Nanobody designs against a RepB family plasmid replication initiator protein

Target, a RepB family plasmid replication initiator protein from Gammaproteobacteria: MFNEHLPPLLYQLKQFIKYNLEHVKSFKNKYSMRVYEWLLKELTQRKTNKANVKISIDDFKFMLMLENNYHEYKLLNHWVLKPIAKDLNTYSNMNISIEKYGRPADSLVFQCELENQ

Starting nanobody (VHH), numbered sequentially along the chain: QVQLVESGGGLVQPRGSLRLSCAASGFTSSILIMSWYRQAPGKEREMVSTILIDPNVTNYSDSVKGRFTISRDNAKNTVYLHMNSLKPEDTAVYYCNAASDLISPWGQGTQVTVSS

All structures and binding outcomes here were computed predictions, and none was measured experimentally.

1. For the I33M design, predicted binding was about the same as for the starting nanobody. In CDR1, Ile33 had packed against target Leu9, Gln12, Leu13 and Thr44. The longer, unbranched methionine traded Thr44 for Phe16 and kept the rest, while binder Thr58 gained a backbone hydrogen bond to target Asn116. The starting sequence remained the working design.

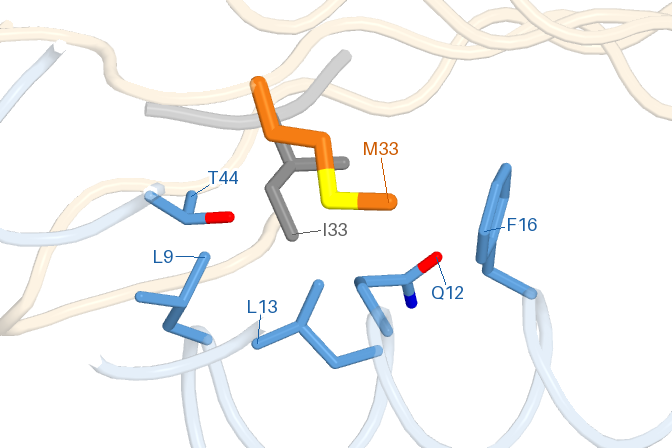
I33M near target Leu9, Gln12, Leu13, Phe16 and Thr44, with the old side chain gray, the new one orange and target residues blue. In every panel, a dashed line is a polar contact in that particular model; some don't hold up in repeat predictions, and the text doesn't count them.

2. The binder was modified through P55L/N59G, and its predicted affinity rose sharply. In CDR2, Pro55 had reached only target Thr48 and Asn49. Leu55 added Leu43, Thr44, Lys47 and Leu114, plus a backbone hydrogen bond to Asn49. Gly59 gave up the asparagine's hydrogen bond to the backbone of target Phe16, and binder Leu52 gained contact with target Leu13. The wider nonpolar packing at 55 was a plausible cause, although the replacements were not separated. Both entered the working design.

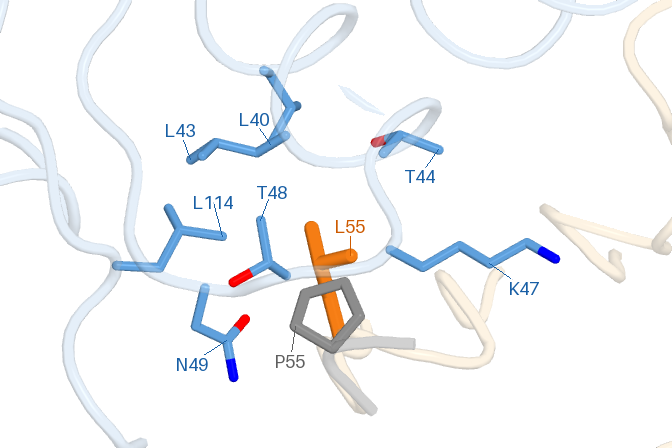
P55L with target Leu40, Leu43, Thr44, Lys47, Thr48, Asn49 and Leu114.

3. Binding was examined for L52Y/L102P, and the prediction was a large loss relative to the working design. Leu52 in CDR2 had rested on target Leu13 and Phe16, while Leu102 in CDR3 only grazed target Pro8. The variant could not be placed reliably, so its contacts were unknown. A tyrosine hydroxyl might have suited the nonpolar patch poorly, or proline might have distorted CDR3.

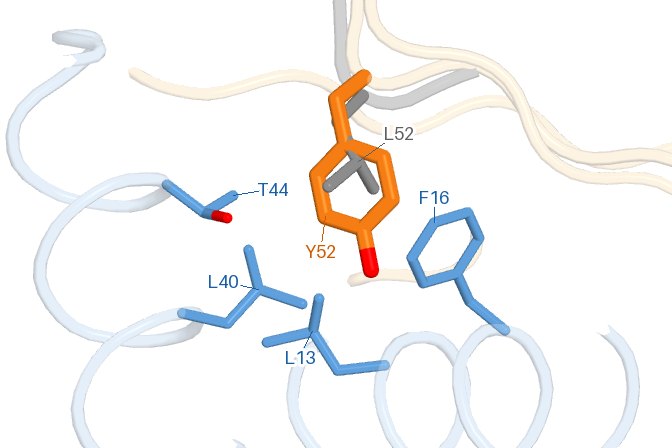
L52Y laid onto the earlier design's pose, with target Leu13, Phe16, Leu40 and Thr44.

4. L52I/L55H in the binder was expected to lower affinity greatly. Ile52 kept target Phe16 and reached Leu40 and Thr44, but lost Leu13. His55 retained the leucine's packing partners except Lys47, and hydrogen-bonded to target Asn49 and the backbone of Thr48. Those bonds evidently did not compensate. A polar ring beside target Leu43 and Leu114, or the lost Leu13 contact, could have been responsible.

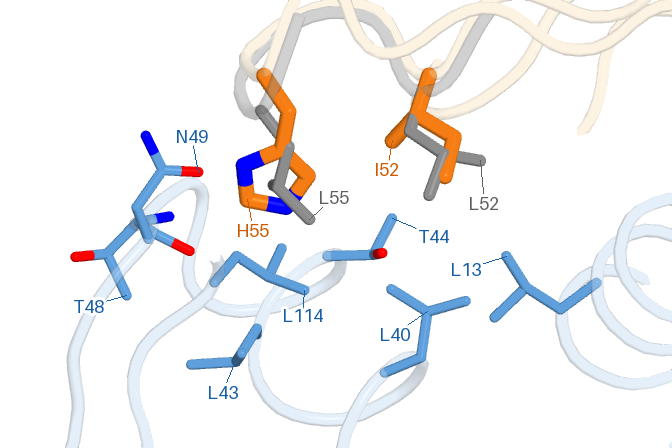
L52I/L55H with target Leu13, Leu40, Leu43, Thr44, Thr48, Asn49 and Leu114.

5. For the I33V/I103V design, the interface was predicted to bind about as well as that of the working design. The shorter Val33 kept target Leu9 but no longer reached Gln12 or Leu13. In CDR3, Val103 only brushed target Pro8, as isoleucine had. Position 33 thus seemed to tolerate a smaller nonpolar side chain. Neither replacement was carried forward.

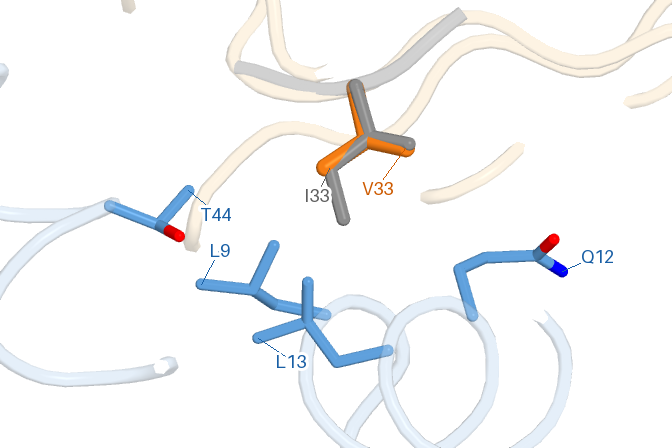
I33V with target Leu9, Gln12, Leu13 and Thr44.

6. With L32V/S104V, the binder's predicted affinity fell steeply. Leu32 in CDR1 had lain against target Leu9, Gln45 and Lys47, and Ser104 in CDR3 against target Pro8. No dependable binding geometry emerged for the variant. Valine might have been too short to span the leucine's partners, but a cost at 104 could not be excluded.

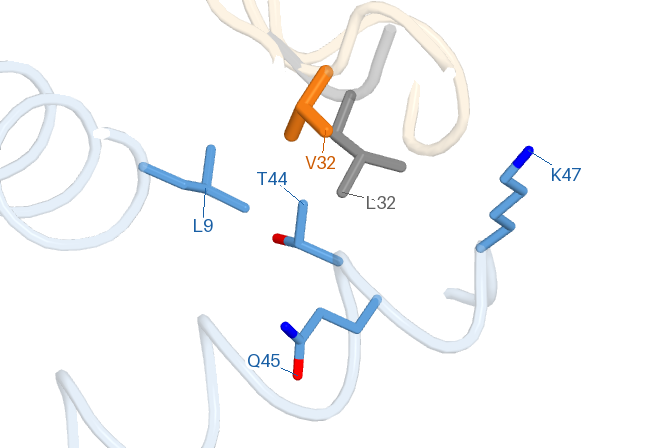
L32V with target Leu9, Thr44, Gln45 and Lys47.

7. For L32A/L55K, computed binding showed a large loss against the working design, and the variant's position on the target was uncertain. Alanine removed most of the side chain that had covered target Leu9, Gln45 and Lys47. Lysine put a positive charge where Leu55 had packed among target Leu43, Leu114 and Lys47. Either the lost packing or the charge could have accounted for the result.

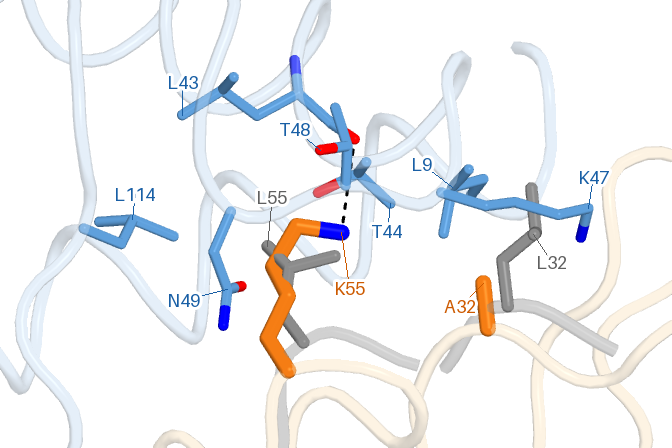
L32A/L55K with target Leu9, Leu43, Thr44, Lys47, Thr48, Asn49 and Leu114.

8. S100M/D101H, both in CDR3, was expected to lower affinity. Ser100 had made glancing contact with target Pro8 and Leu9, and the larger methionine merely skimmed Leu9. His101 hydrogen-bonded to target Gln45, as Asp101 had, while binder Ile33 lost its packing on target Gln12. These modest shifts did not clearly explain the decline, and the working design stood.

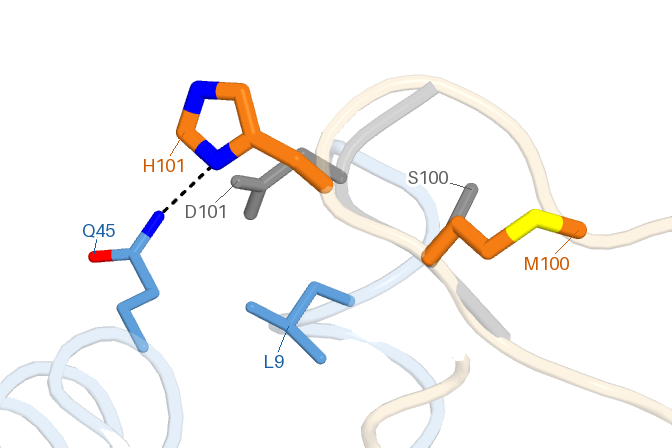
S100M/D101H with target Leu9 and Gln45.

9. The I33L/L52Q design was predicted to bind far worse, and no trustworthy complex was obtained. Ile33 had packed on target Leu9, Gln12 and Leu13, and Leu52 on Leu13 and Phe16. Since methionine and valine had been tolerated at 33, the likelier cause was the polar glutamine amide facing a nonpolar surface, although neither replacement was tested alone.

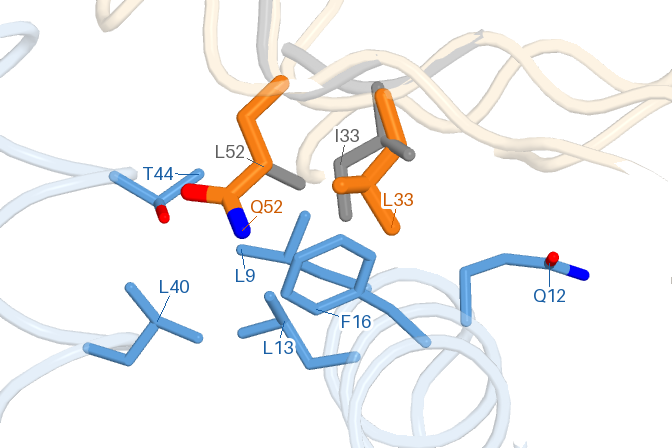
I33L/L52Q laid onto the earlier design's pose, with target Leu9, Gln12, Leu13, Phe16, Leu40 and Thr44.

10. When the binder received D54Q/L55P, its predicted affinity dropped sharply. Gln54 packed against target Lys47 as Asp54 had, but without a negative charge to complement it. The restored Pro55 kept target Thr48, Asn49 and Leu114, but lost Leu43, Thr44, Lys47 and the backbone hydrogen bond to Asn49. Binder Leu52 also lost target Leu13. This supported a role for leucine at 55, with the charge at 54 a possible contributor.

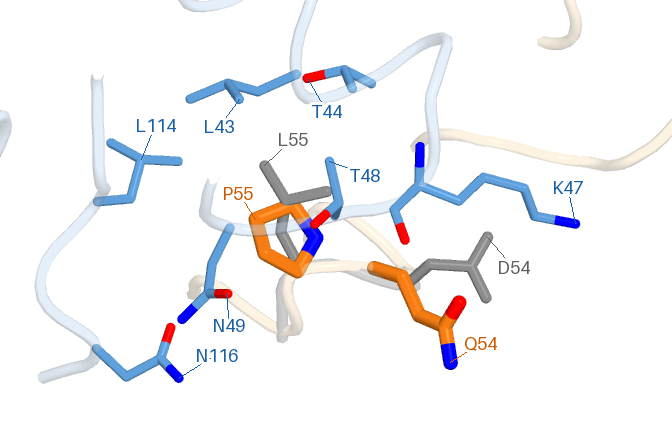
D54Q/L55P with target Leu43, Thr44, Lys47, Thr48, Asn49, Leu114 and Asn116.

11. I33M was examined on the background containing Leu55 and Gly59, and the result was a predicted gain over the working design. Met33 packed on the same target residues as Ile33: Leu9, Gln12 and Leu13. The differences lay elsewhere. Binder Met47, in the framework, gained target Gln15 and Phe16, Thr50 gained a backbone hydrogen bond to target Asn20, and Ser104 left target Pro8. The flexible methionine might have let the binder settle differently. This replacement, neutral in design 1, was carried forward.

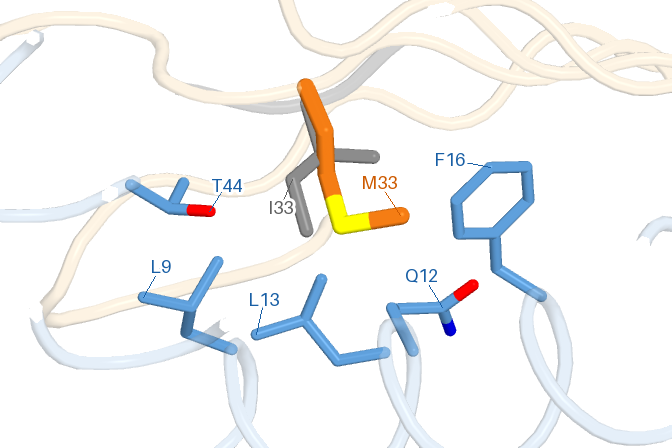
I33M with target Leu9, Gln12, Leu13, Phe16 and Thr44.

12. L55S/V57L in CDR2 was expected to reduce affinity greatly. Ser55 retained only a faint contact with target Asn49, abandoning the leucine's packing on Leu43, Thr44, Lys47, Thr48 and Leu114. Leu57 kept the valine's contact with target Phe16 and added Gln117, while binder Thr50 lost its hydrogen bonds to target Asn20. The small, polar serine probably left the surface around 55 unfilled.

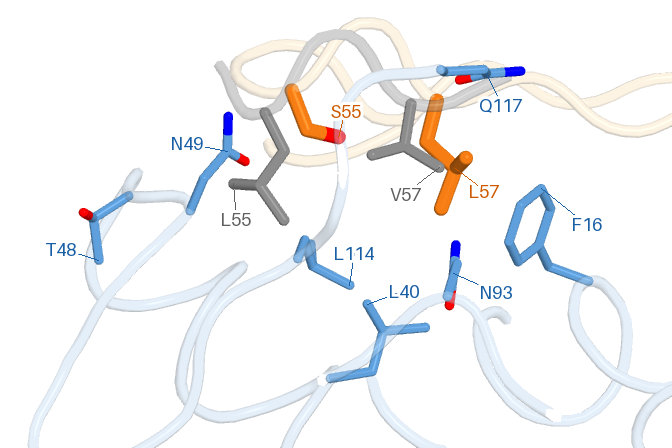
L55S/V57L with target Phe16, Leu40, Thr48, Asn49, Asn93, Leu114 and Gln117.

13. For the L52F/V57L design, the interface was predicted to bind better. Phe52 kept target Leu13 and Phe16 and exchanged Leu40 for Thr44, while Leu57 packed on Phe16 as valine had. Binder Leu32 gained target Thr44, Glu46 gained Tyr19, and Met47 formed a backbone hydrogen bond to Asn20. Binder Leu55 lost target Lys47 and its hydrogen bond to Asn49. Larger nonpolar side chains might have covered Phe16 more fully, though their separate effects were unknown. Both joined the working design, and the acceptance of Leu57 pointed to Ser55 as the problem in design 12.

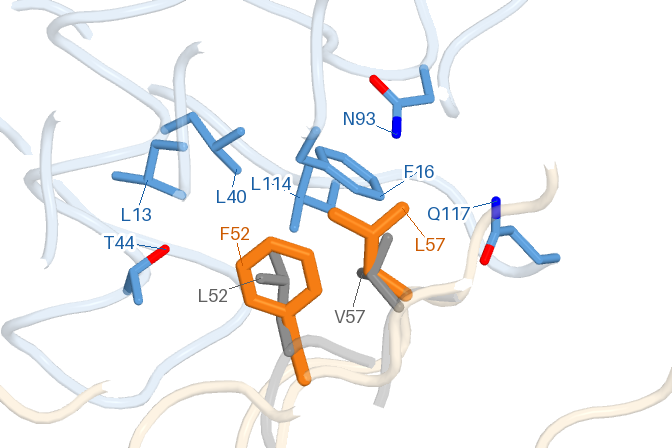
L52F/V57L with target Leu13, Phe16, Leu40, Thr44, Asn93, Leu114 and Gln117.

14. The binder was altered by L57H alone, and its predicted affinity fell. His57 left target Phe16 and lay against Gln117 instead. Binder Leu55 regained target Lys47 and its hydrogen bond to Asn49. However, binder Thr50 and Asn56 lost backbone hydrogen bonds to target Asn20 and Asn49, respectively, and Asp62 lost a salt bridge with target Lys25. This single replacement suggested that 57 was best filled by a nonpolar side chain resting on Phe16.

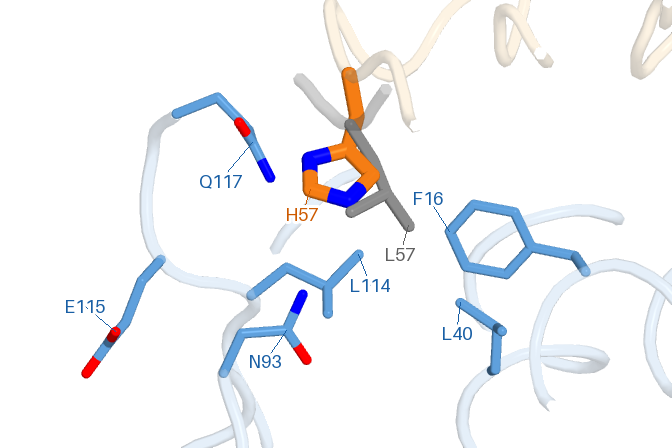
L57H with target Phe16, Leu40, Asn93, Leu114, Glu115 and Gln117.

15. Computed binding for M33T/I103D showed a loss relative to the working design. Thr33 only grazed target Leu9, Gln12 and Thr44, where methionine had packed on Leu9, Gln12 and Leu13. Asp103, like isoleucine, hardly reached target Pro8. Binder Met47 and Thr50 lost their backbone hydrogen bonds to target Asn20, despite some new packing elsewhere. Given the earlier tolerance of the similarly sized valine at 33, threonine's polarity or the new charge at 103 might have mattered more than size.

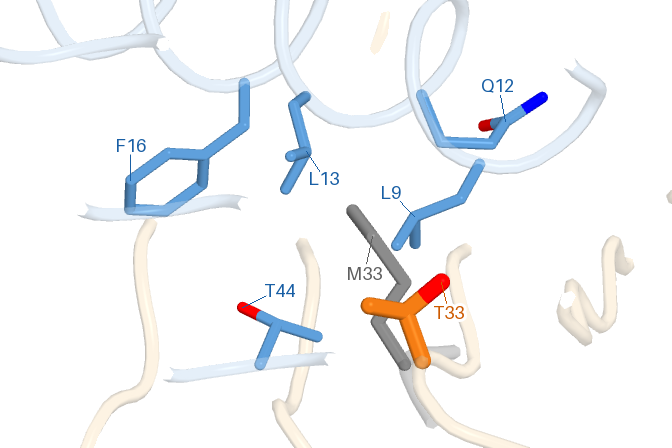
M33T with target Leu9, Gln12, Leu13, Phe16 and Thr44.

16. D54Q/L55P, applied to the current working design, was expected to lower affinity greatly. Gln54 stayed against target Lys47. Pro55 kept target Thr44 and Leu114 and gained Asn49, but lost Leu43 and Thr48. The backbone hydrogen bonds to target Asn20 passed from binder Met47 and Thr50 to Tyr60 and Ser61, suggesting a shifted binder. As in design 10, proline failed to reach Leu43, but its effect could not be separated from that of Gln54.

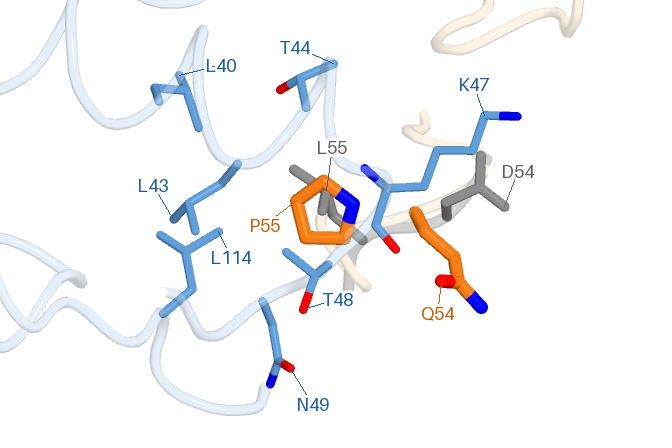
D54Q/L55P with target Leu40, Leu43, Thr44, Lys47, Thr48, Asn49 and Leu114.

17. The I103V design was predicted to bind essentially no differently from the working design. Isoleucine and valine both lay at the edge of the interface, scarcely meeting target Pro8, so removing a methylene group presumably cost little. This agreed with design 5, and Ile103 was retained.

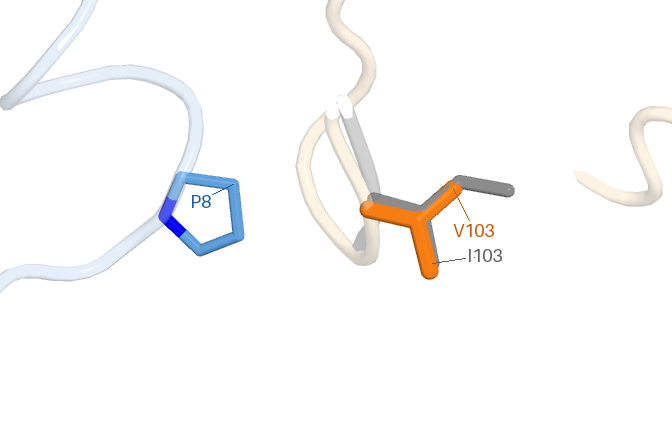
I103V with target Pro8.

18. Through F52Y/L55Q, the binder's predicted affinity fell steeply, and the variant had no reliable placement. Phe52 had packed on target Leu13, Phe16 and Thr44, and Leu55 on Leu43, Thr44, Thr48 and Leu114. Both replacements brought polar groups to largely nonpolar sites, where shedding water would probably have been costly. Either could have been responsible, and neither was kept.

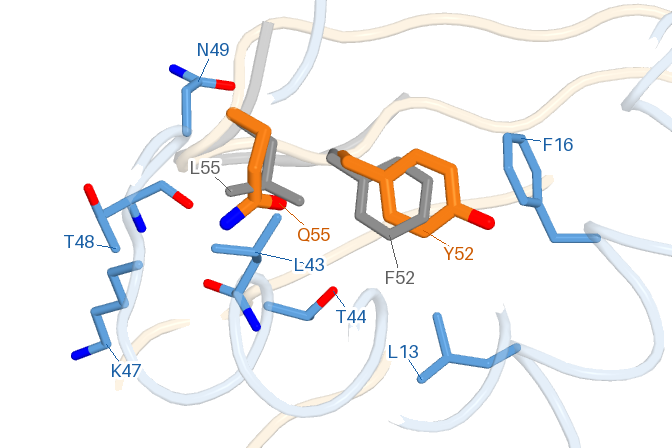
F52Y/L55Q laid onto the earlier design's pose, with target Leu13, Phe16, Leu43, Thr44, Lys47, Thr48 and Asn49.

The best design overall was design 13, carrying I33M/L52F/P55L/V57L/N59G. It was predicted to bind far better than the starting nanobody, with a confidently modelled interface.

Final sequence: QVQLVESGGGLVQPRGSLRLSCAASGFTSSILMMSWYRQAPGKEREMVSTIFIDLNLTGYSDSVKGRFTISRDNAKNTVYLHMNSLKPEDTAVYYCNAASDLISPWGQGTQVTVSS

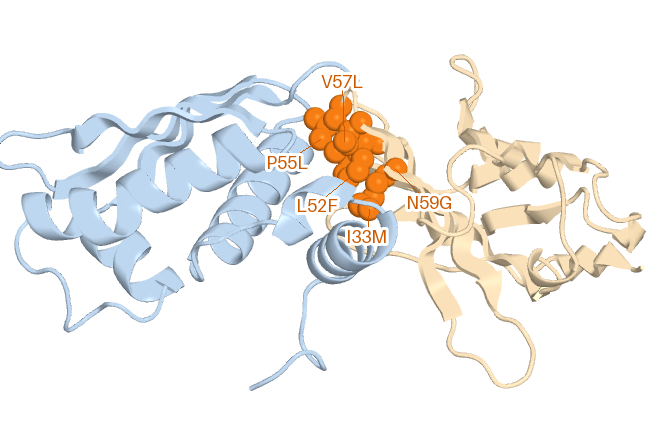
The whole final complex, with the target pale blue, the binder pale orange and the side chains that differ from the start as orange spheres.

Taken together, the predictions favored nonpolar side chains in CDR1 and CDR2. They favored leucine at binder position 55, against target Leu43, Thr44, Thr48 and Leu114. Position 52 suited phenylalanine or leucine on target Leu13 and Phe16, and 57 suited leucine or valine on Phe16. Methionine at 33 covered target Leu9, Gln12 and Leu13, though its advantage appeared only once Leu55 and Gly59 were present. Leu32 lay against target Leu9, Thr44 and Lys47.

Around this core, the favored design kept polar partners. Binder Ser30 hydrogen-bonded to target Lys47, Tyr37 to Gln12 and Asp101 to Gln45, while Met47 and Thr50 formed backbone hydrogen bonds to target Asn20. Binder Asp62 and Lys65 made salt bridges with target Lys25 and Glu22. Most of these positions were never varied, so their individual worth remained unknown. Binder position 103 was peripheral and accepted isoleucine or valine.

The predictions disfavored histidine at 57 and every design that replaced Leu55 with a polar residue, a charged residue or proline. They also disfavored designs with tyrosine, glutamine or isoleucine at 52, threonine at 33, or a shorter side chain at 32. Except for L57H, these warnings rested on paired replacements. Their common lesson was to keep the target's nonpolar surface covered with well-fitting nonpolar side chains and to leave polar groups around its edge.